Designing a minibinder for a DUF5615 domain-containing protein from Planctomycetota

Target sequence: MRTVIRFHLDENMPKAVAEGLRLRGRDVTTTNEVGLLGASDPEQLSFAHKNGRVIVTQDDDLLTLAAEGSEHSGIVFWTAKRAMGQLIKELDALCYELSAKDMLGQIRFL

Starting binder sequence: QSEAERILSRVLEEMERDYEEYLKRRSSGGSKGELREVLREDLKRFFRQVRREFDRHGLYDEEAREVLQAVFEVMAELMRRA

This is the structural model for those sequences.
Amino acid sequence: MRTVIRFHLDENMPKAVAEGLRLRGRDVTTTNEVGLLGASDPEQLSFAHKNGRVIVTQDDDLLTLAAEGSEHSGIVFWTAKRAMGQLIKELDALCYELSAKDMLGQIRFL
Amino acid sequence: QSEAERILSRVLEEMERDYEEYLKRRSSGGSKGELREVLREDLKRFFRQVRREFDRHGLYDEEAREVLQAVFEVMAELMRRA
């Protein structure tokens, strides 16, 4: 049985992205909602991994942690300054393309 | 040759050069911990440089994303080897 991707959005992601994903039935946490405001990058990555969540970020320090060998359940790196609606659509599409297992240790650039 | 491919080729060459310099300094008795940190910061700067170049040229298509993936994978491999 394939498991569906669940997301964790870092504090720099607009609230509307989380809301838009939830309207599409996606399971999403945000840094603020889980009490991680002010937490270090390793703490955020560890939270996402322990909870089996793909973290969505624009912070290249998280990519550095992954490159150095930190375990994670997937990272989506947002590279464009495009409309939030496009990000929501692409994250939703990713859930149809890949399982949570497929995303373990993987980086996707959007 | 696309602009994304040109940027990829240039940055990979620069990363290789910095990694070779790291190896030379390490074998000459330099502190491994300090040298690894310098290399990590240099590799991060190259990755950020690719992002800035792509933003400057409006490069957000699938090829640009594949190039970012390739640069990241080289960065990760060099950090692992260091």

All structures and binding outcomes below were computed, and none was measured.

1. With Arg65Val and Met79Ala, the binder was predicted to bind about as well as the starting design, which remained the template for further mutations. In helix 3, Val65 kept the packing on target Phe109 and Leu110 without placing a positive charge beside target Arg82. Ala79 no longer reached target Ala67, and binder Arg40 lost its salt bridge to target Glu68, so gains and losses may have cancelled.

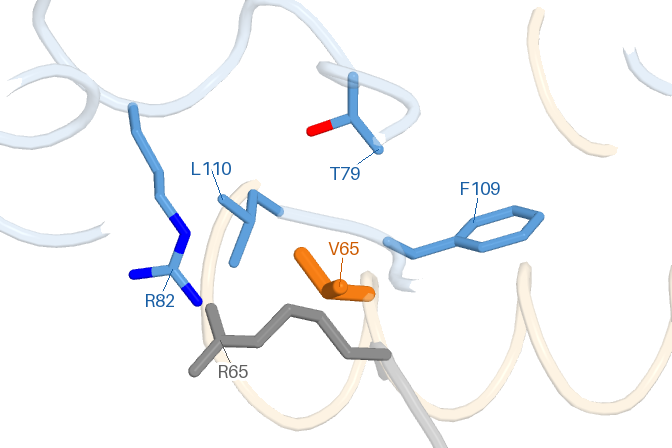
Arg65Val near target Arg82, Phe109 and Leu110, with the old side chain gray, the new one orange and target residues blue. Dashes in these pictures mark polar contacts in a single prediction; the text goes by what most predictions agree on, which may be fewer bonds.

2. The model suggested that Arg36Leu, Glu62Arg and Arg65Gln left affinity about where it was. Binder positions 36 and 62 made no lasting target contact before or after. Gln65, like valine, still rested on target Phe109 and Leu110, so that packing did not require arginine. The template stayed.

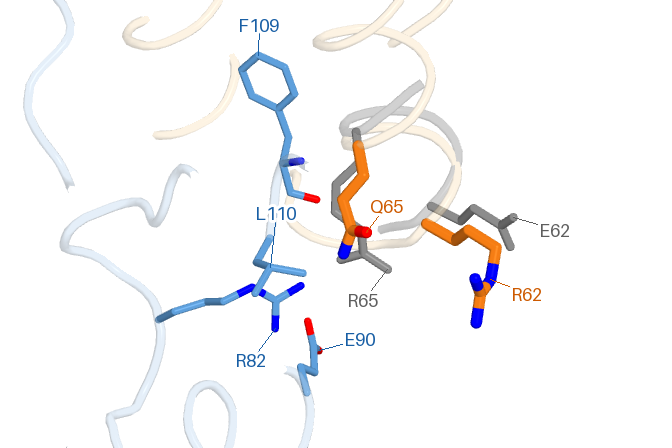
Arg65Gln and Glu62Arg with target Arg82, Glu90, Phe109 and Leu110.

3. Against the template, Phe47Leu with Arg65Thr was predicted to make a poorer binder, with no reliable placement on the target. Phe47, in helix 2, had lain against target Asp60, Leu63 and Phe109. Since position 65 had tolerated other residues, losing the ring was the likelier cause.

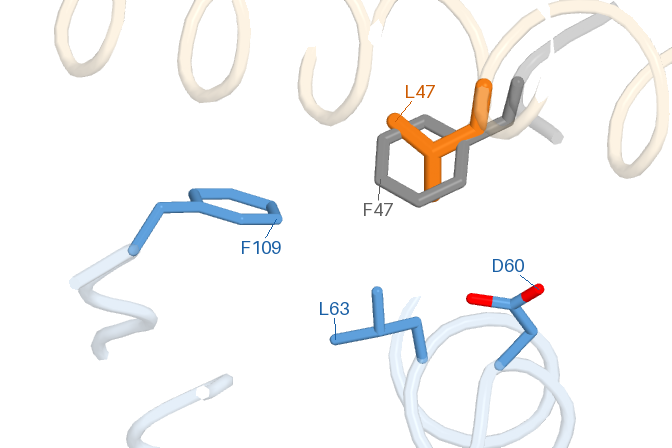
Phe47Leu with target Asp60, Leu63 and Phe109.

4. Gln1Met, Glu62Arg and Phe72His together were a predicted gain for binding, and became the template. Binder positions 1 and 62 stayed out of steady contact. In helix 3, His72 kept phenylalanine's packing on target Leu63, Ala67, Ile107 and Phe109 and added a hydrogen bond to the Leu63 backbone. A flat ring that could also satisfy a polar group plausibly helped, though the mutation was not tested alone.

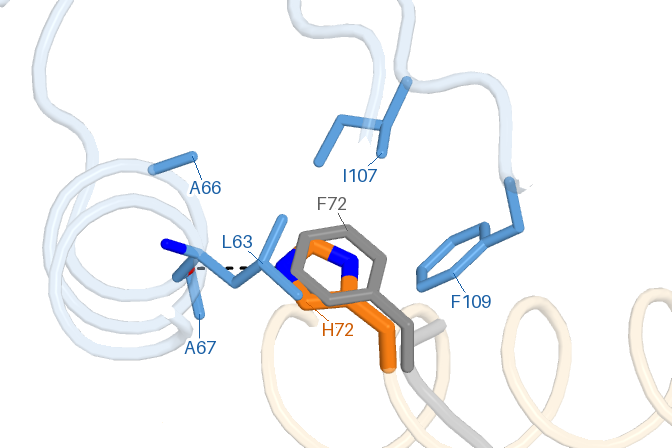
Phe72His with target Leu63, Ala66, Ala67, Ile107 and Phe109.

5. For Arg51Pro with Ala76Ile, the model returned severely impaired binding and no trustworthy pose. Binder Arg51 had formed a salt bridge with target Asp60 and leaned on Phe77, while binder Ala76 had sat against target Ala67. Proline could have disrupted helix 2, and isoleucine could have crowded helix 3 off the target.

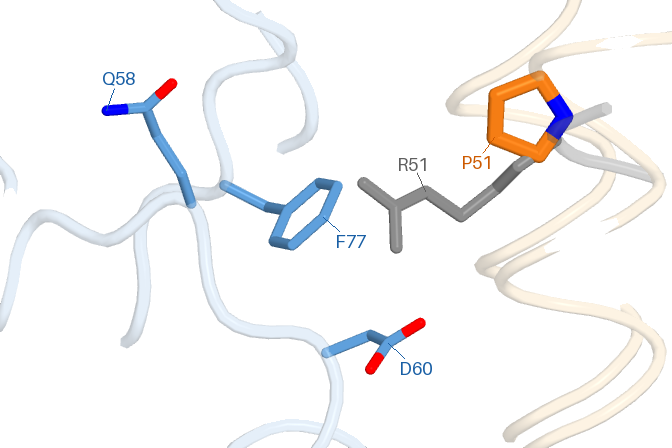
Arg51Pro near target Gln58, Asp60 and Phe77, with the variant overlaid on the template's pose.

6. Versus the template, Phe47Val with His72Ile bound far worse in the prediction, and could not be placed with confidence. Both binder rings that had covered target Leu63 and Phe109 were gone. Short, branched side chains probably filled that surface poorly, and isoleucine could not supply histidine's hydrogen bond.

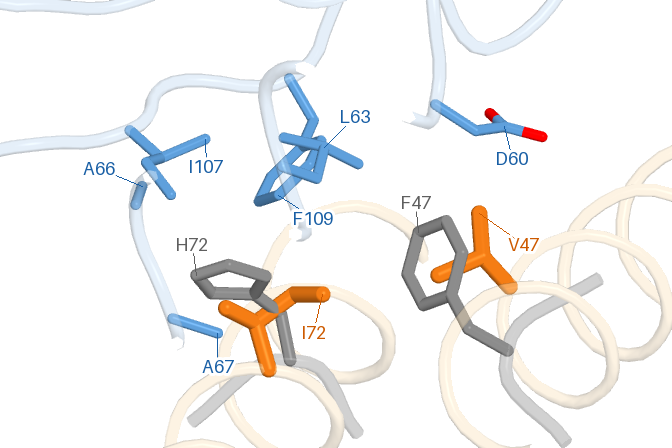
His72Ile and Phe47Val with target Asp60, Leu63, Ala67, Ile107 and Phe109.

7. When Lys44Arg and Leu68Ile were made, the binder was expected to bind much more weakly, and its pose became uncertain. Binder Lys44 had paired with target Asp61 and touched Thr64, and binder Leu68 had packed on target Phe109. Both mutations preserved chemical character, so shape may have mattered, but the contacts did not explain the loss.

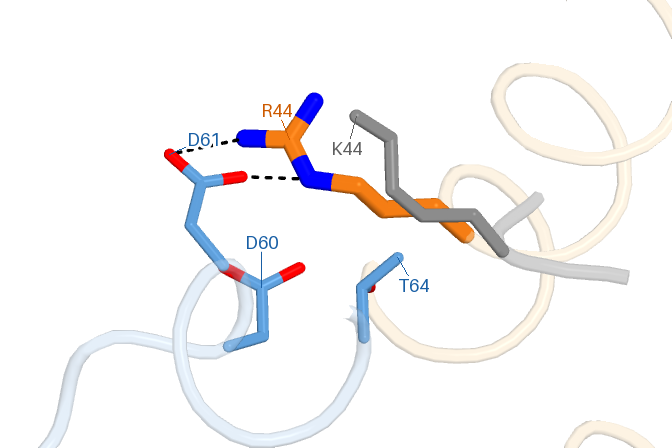
Lys44Arg with target Asp60, Asp61 and Thr64.

8. The model suggested that Ala76Val alone left affinity far lower, with no dependable pose. Binder Ala76 had directly faced target Ala67. The gap apparently had no room for two extra methyl groups, which also fitted the result with isoleucine in variant 5.

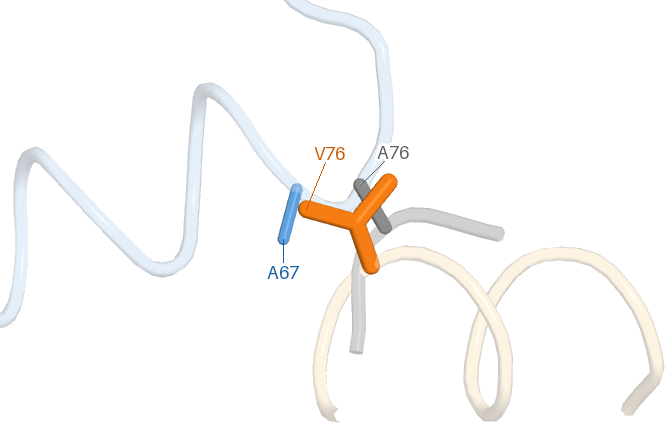
Ala76Val opposite target Ala67.

9. Phe47Tyr with His72Met was predicted to make a much poorer binder than the template, again without a credible pose. Tyrosine added a hydroxyl to a binder ring that had packed on target Asp60, Leu63 and Phe109, perhaps where there was no space. Methionine gave up histidine's ring and its hydrogen bond to the target backbone. Either could have been responsible.

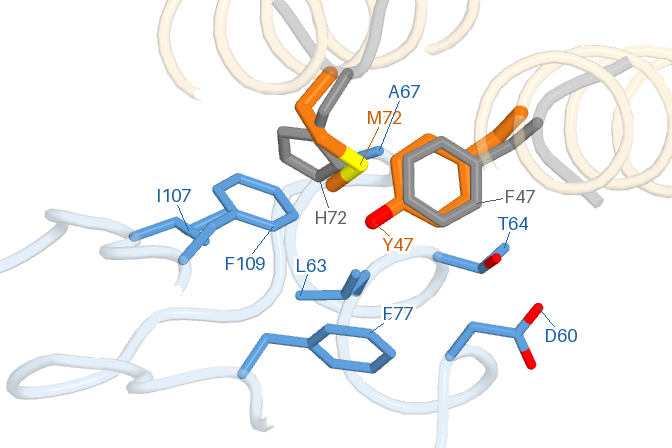
His72Met and Phe47Tyr with target Asp60, Leu63, Phe77, Ile107 and Phe109.

10. As modelled, Glu16Arg with Arg51Leu was a gain for binding, and this variant became the template. Binder position 16, in helix 1, had no steady target contact either way. Leu51 gave up the salt bridge to target Asp60 but kept the packing on Phe77, and binder Met75 gained contact with target Thr64. A helix-friendly hydrophobic residue may have suited Phe77 better, although the charge change at 16 could have contributed.

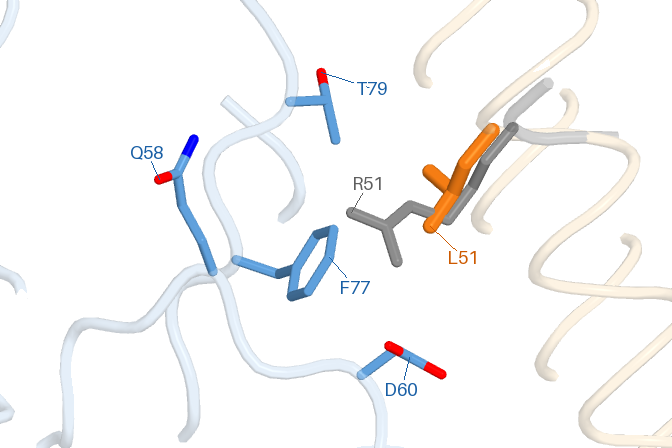
Arg51Leu with target Gln58, Asp60, Phe77 and Thr79.

11. For Met79Phe, the model returned improved binding, and the mutation joined the template. Binder Met79, in helix 3, had only grazed target Ala67 and Glu68, whereas Phe79 packed against both and Thr64. The broad ring seemingly covered this target helix well enough to outweigh binder Met75 losing its contacts there. Methionine's light touch might also explain why alanine had been tolerated in variant 1.

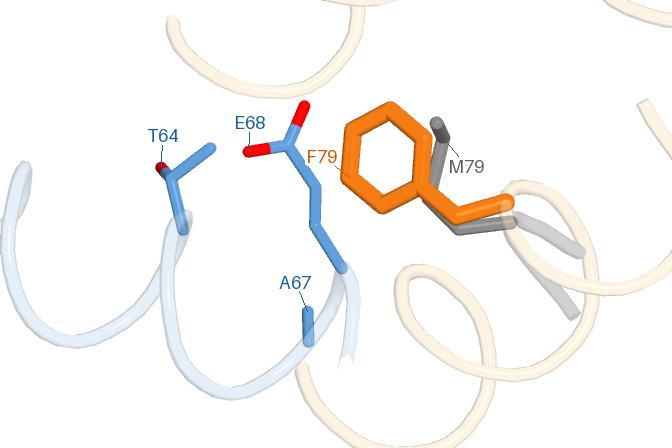
Met79Phe with target Thr64, Ala67 and Glu68.

12. Versus the template, Arg10Glu with Asp55His was computed to bind about equally well. Binder position 10 made no lasting target contact. In helix 2, Asp55's salt bridge to target Lys81 gave way to a hydrogen bond and packing from His55, apparently an even trade. The template was retained.

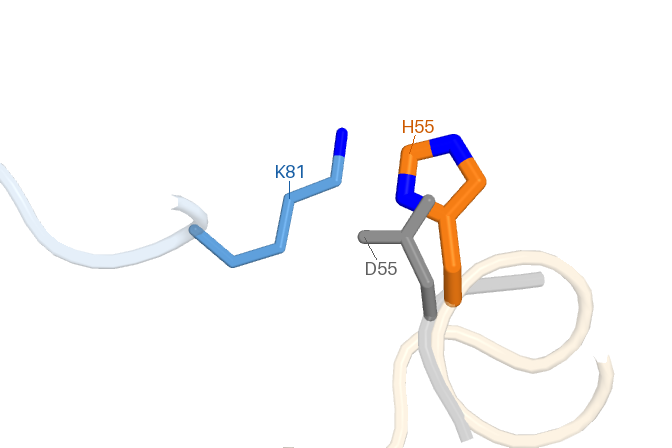
Asp55His beside target Lys81.

13. When Arg40Glu was made, the binder was predicted to bind far worse. Arg40, in helix 2, had packed on target Thr64 and Glu68 and formed a salt bridge with the latter. Glu40 lost these contacts and set a negative charge near Glu68, presumably turning attraction into repulsion.

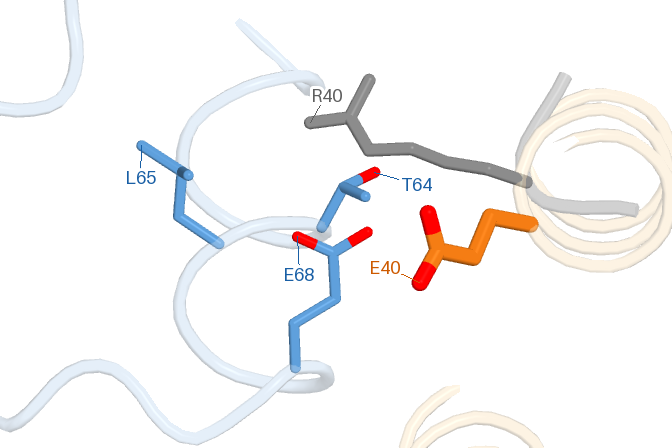
Arg40Glu with target Thr64, Leu65 and Glu68.

14. The model suggested that Asp55Lys with Tyr60Trp left affinity much lower, and the binder took a different pose. Lys55 paired with target Asp60 and Asp61 instead of Lys81. Binder loop residue 60, which had only brushed target Thr79, Lys81 and Arg82, now packed on Asp60, Leu63, Phe77 and Thr79. These new contacts apparently did not repay the loss of the earlier arrangement.

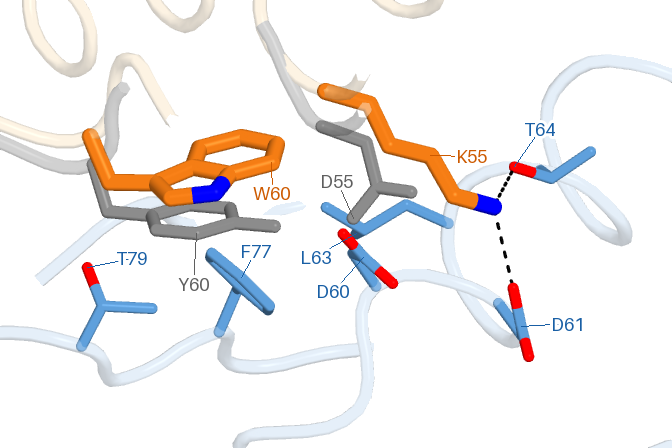
Tyr60Trp and Asp55Lys with target Asp60, Asp61, Leu63 and Phe77, the template overlaid on the variant's pose.

15. Against the template, Arg40Lys, Leu51Ile and Arg65His were predicted to give a poorer binder. Lys40 scarcely reached target Glu68, while Ile51 still packed on Phe77. His65 gained hydrogen bonds to target Thr79 and the Phe109 backbone but lacked the salt bridge Arg65 had by then formed with Glu90. Binder Lys44 also lost its pairing with target Asp61, so the missing salt bridges offered a plausible explanation.

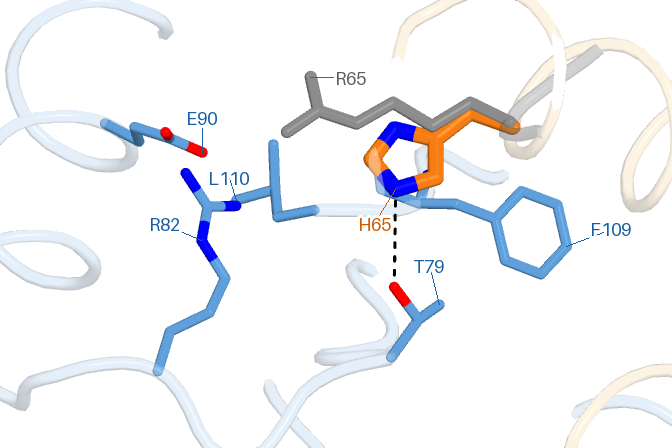
Arg65His with target Thr79, Arg82, Glu90, Phe109 and Leu110.

16. Phe47Met with Tyr60Glu was a large predicted loss for binding. Met47 touched target Phe109 but no longer Asp60 or Leu63, and binder Glu60 made no steady contact. Nearby, binder Arg48 lost its salt bridge to target Asp61. A new salt bridge to target Arg82 did not rescue the variant, and the missing ring may have loosened helix 2.

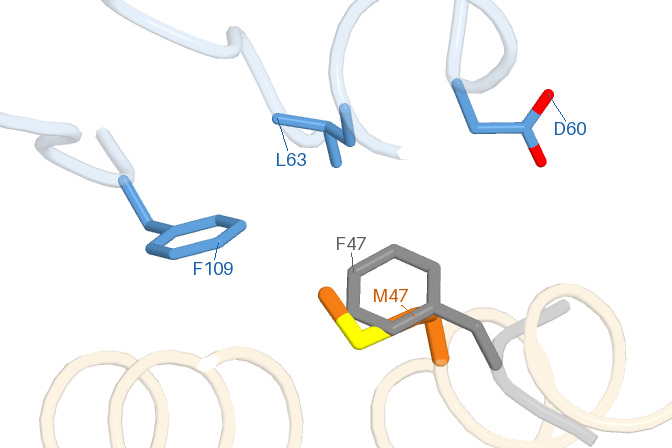
Phe47Met with target Asp60, Leu63 and Phe109.

The best design was variant 11, predicted to bind far better than the start, with a confidently modelled interface. It carried Gln1Met, Glu16Arg, Arg51Leu, Glu62Arg, Phe72His and Met79Phe.

Final sequence: MSEAERILSRVLEEMRRDYEEYLKRRSSGGSKGELREVLREDLKRFFRQVLREFDRHGLYDREAREVLQAVHEVMAELFRRA

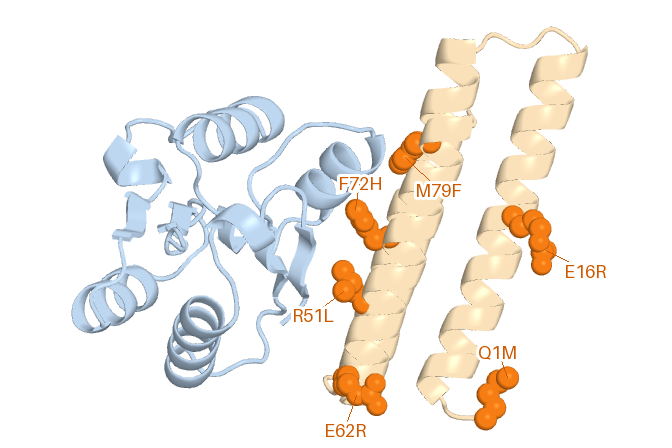
The final complex, with the target pale blue, the binder pale orange and side chains that differ from the start as orange spheres.

The predictions favored a close fit of binder helices 2 and 3 to the target's hydrophobic surface. Phe47 and His72 met at target Leu63, with histidine hydrogen bonding to its backbone. Leu51 covered target Phe77, and binder Phe47, Leu68 and Gln69 lay on target Phe109. Around target Ala67, the binder needed a small residue at 76 and benefited from a large aromatic one at 79.

The predictions also favored positive binder side chains facing the target's acids: Arg40 at Glu68, supported by Arg36, and Lys44 and Arg48 at Asp60 and Asp61. Binder position 55 accepted aspartate or histidine beside target Lys81, and position 65 tolerated valine or glutamine early on. The clearest things to avoid were a negative charge at 40 and added bulk at 76. Replacing Phe47 or His72, or putting proline in helix 2, also accompanied predicted losses, though always alongside another mutation.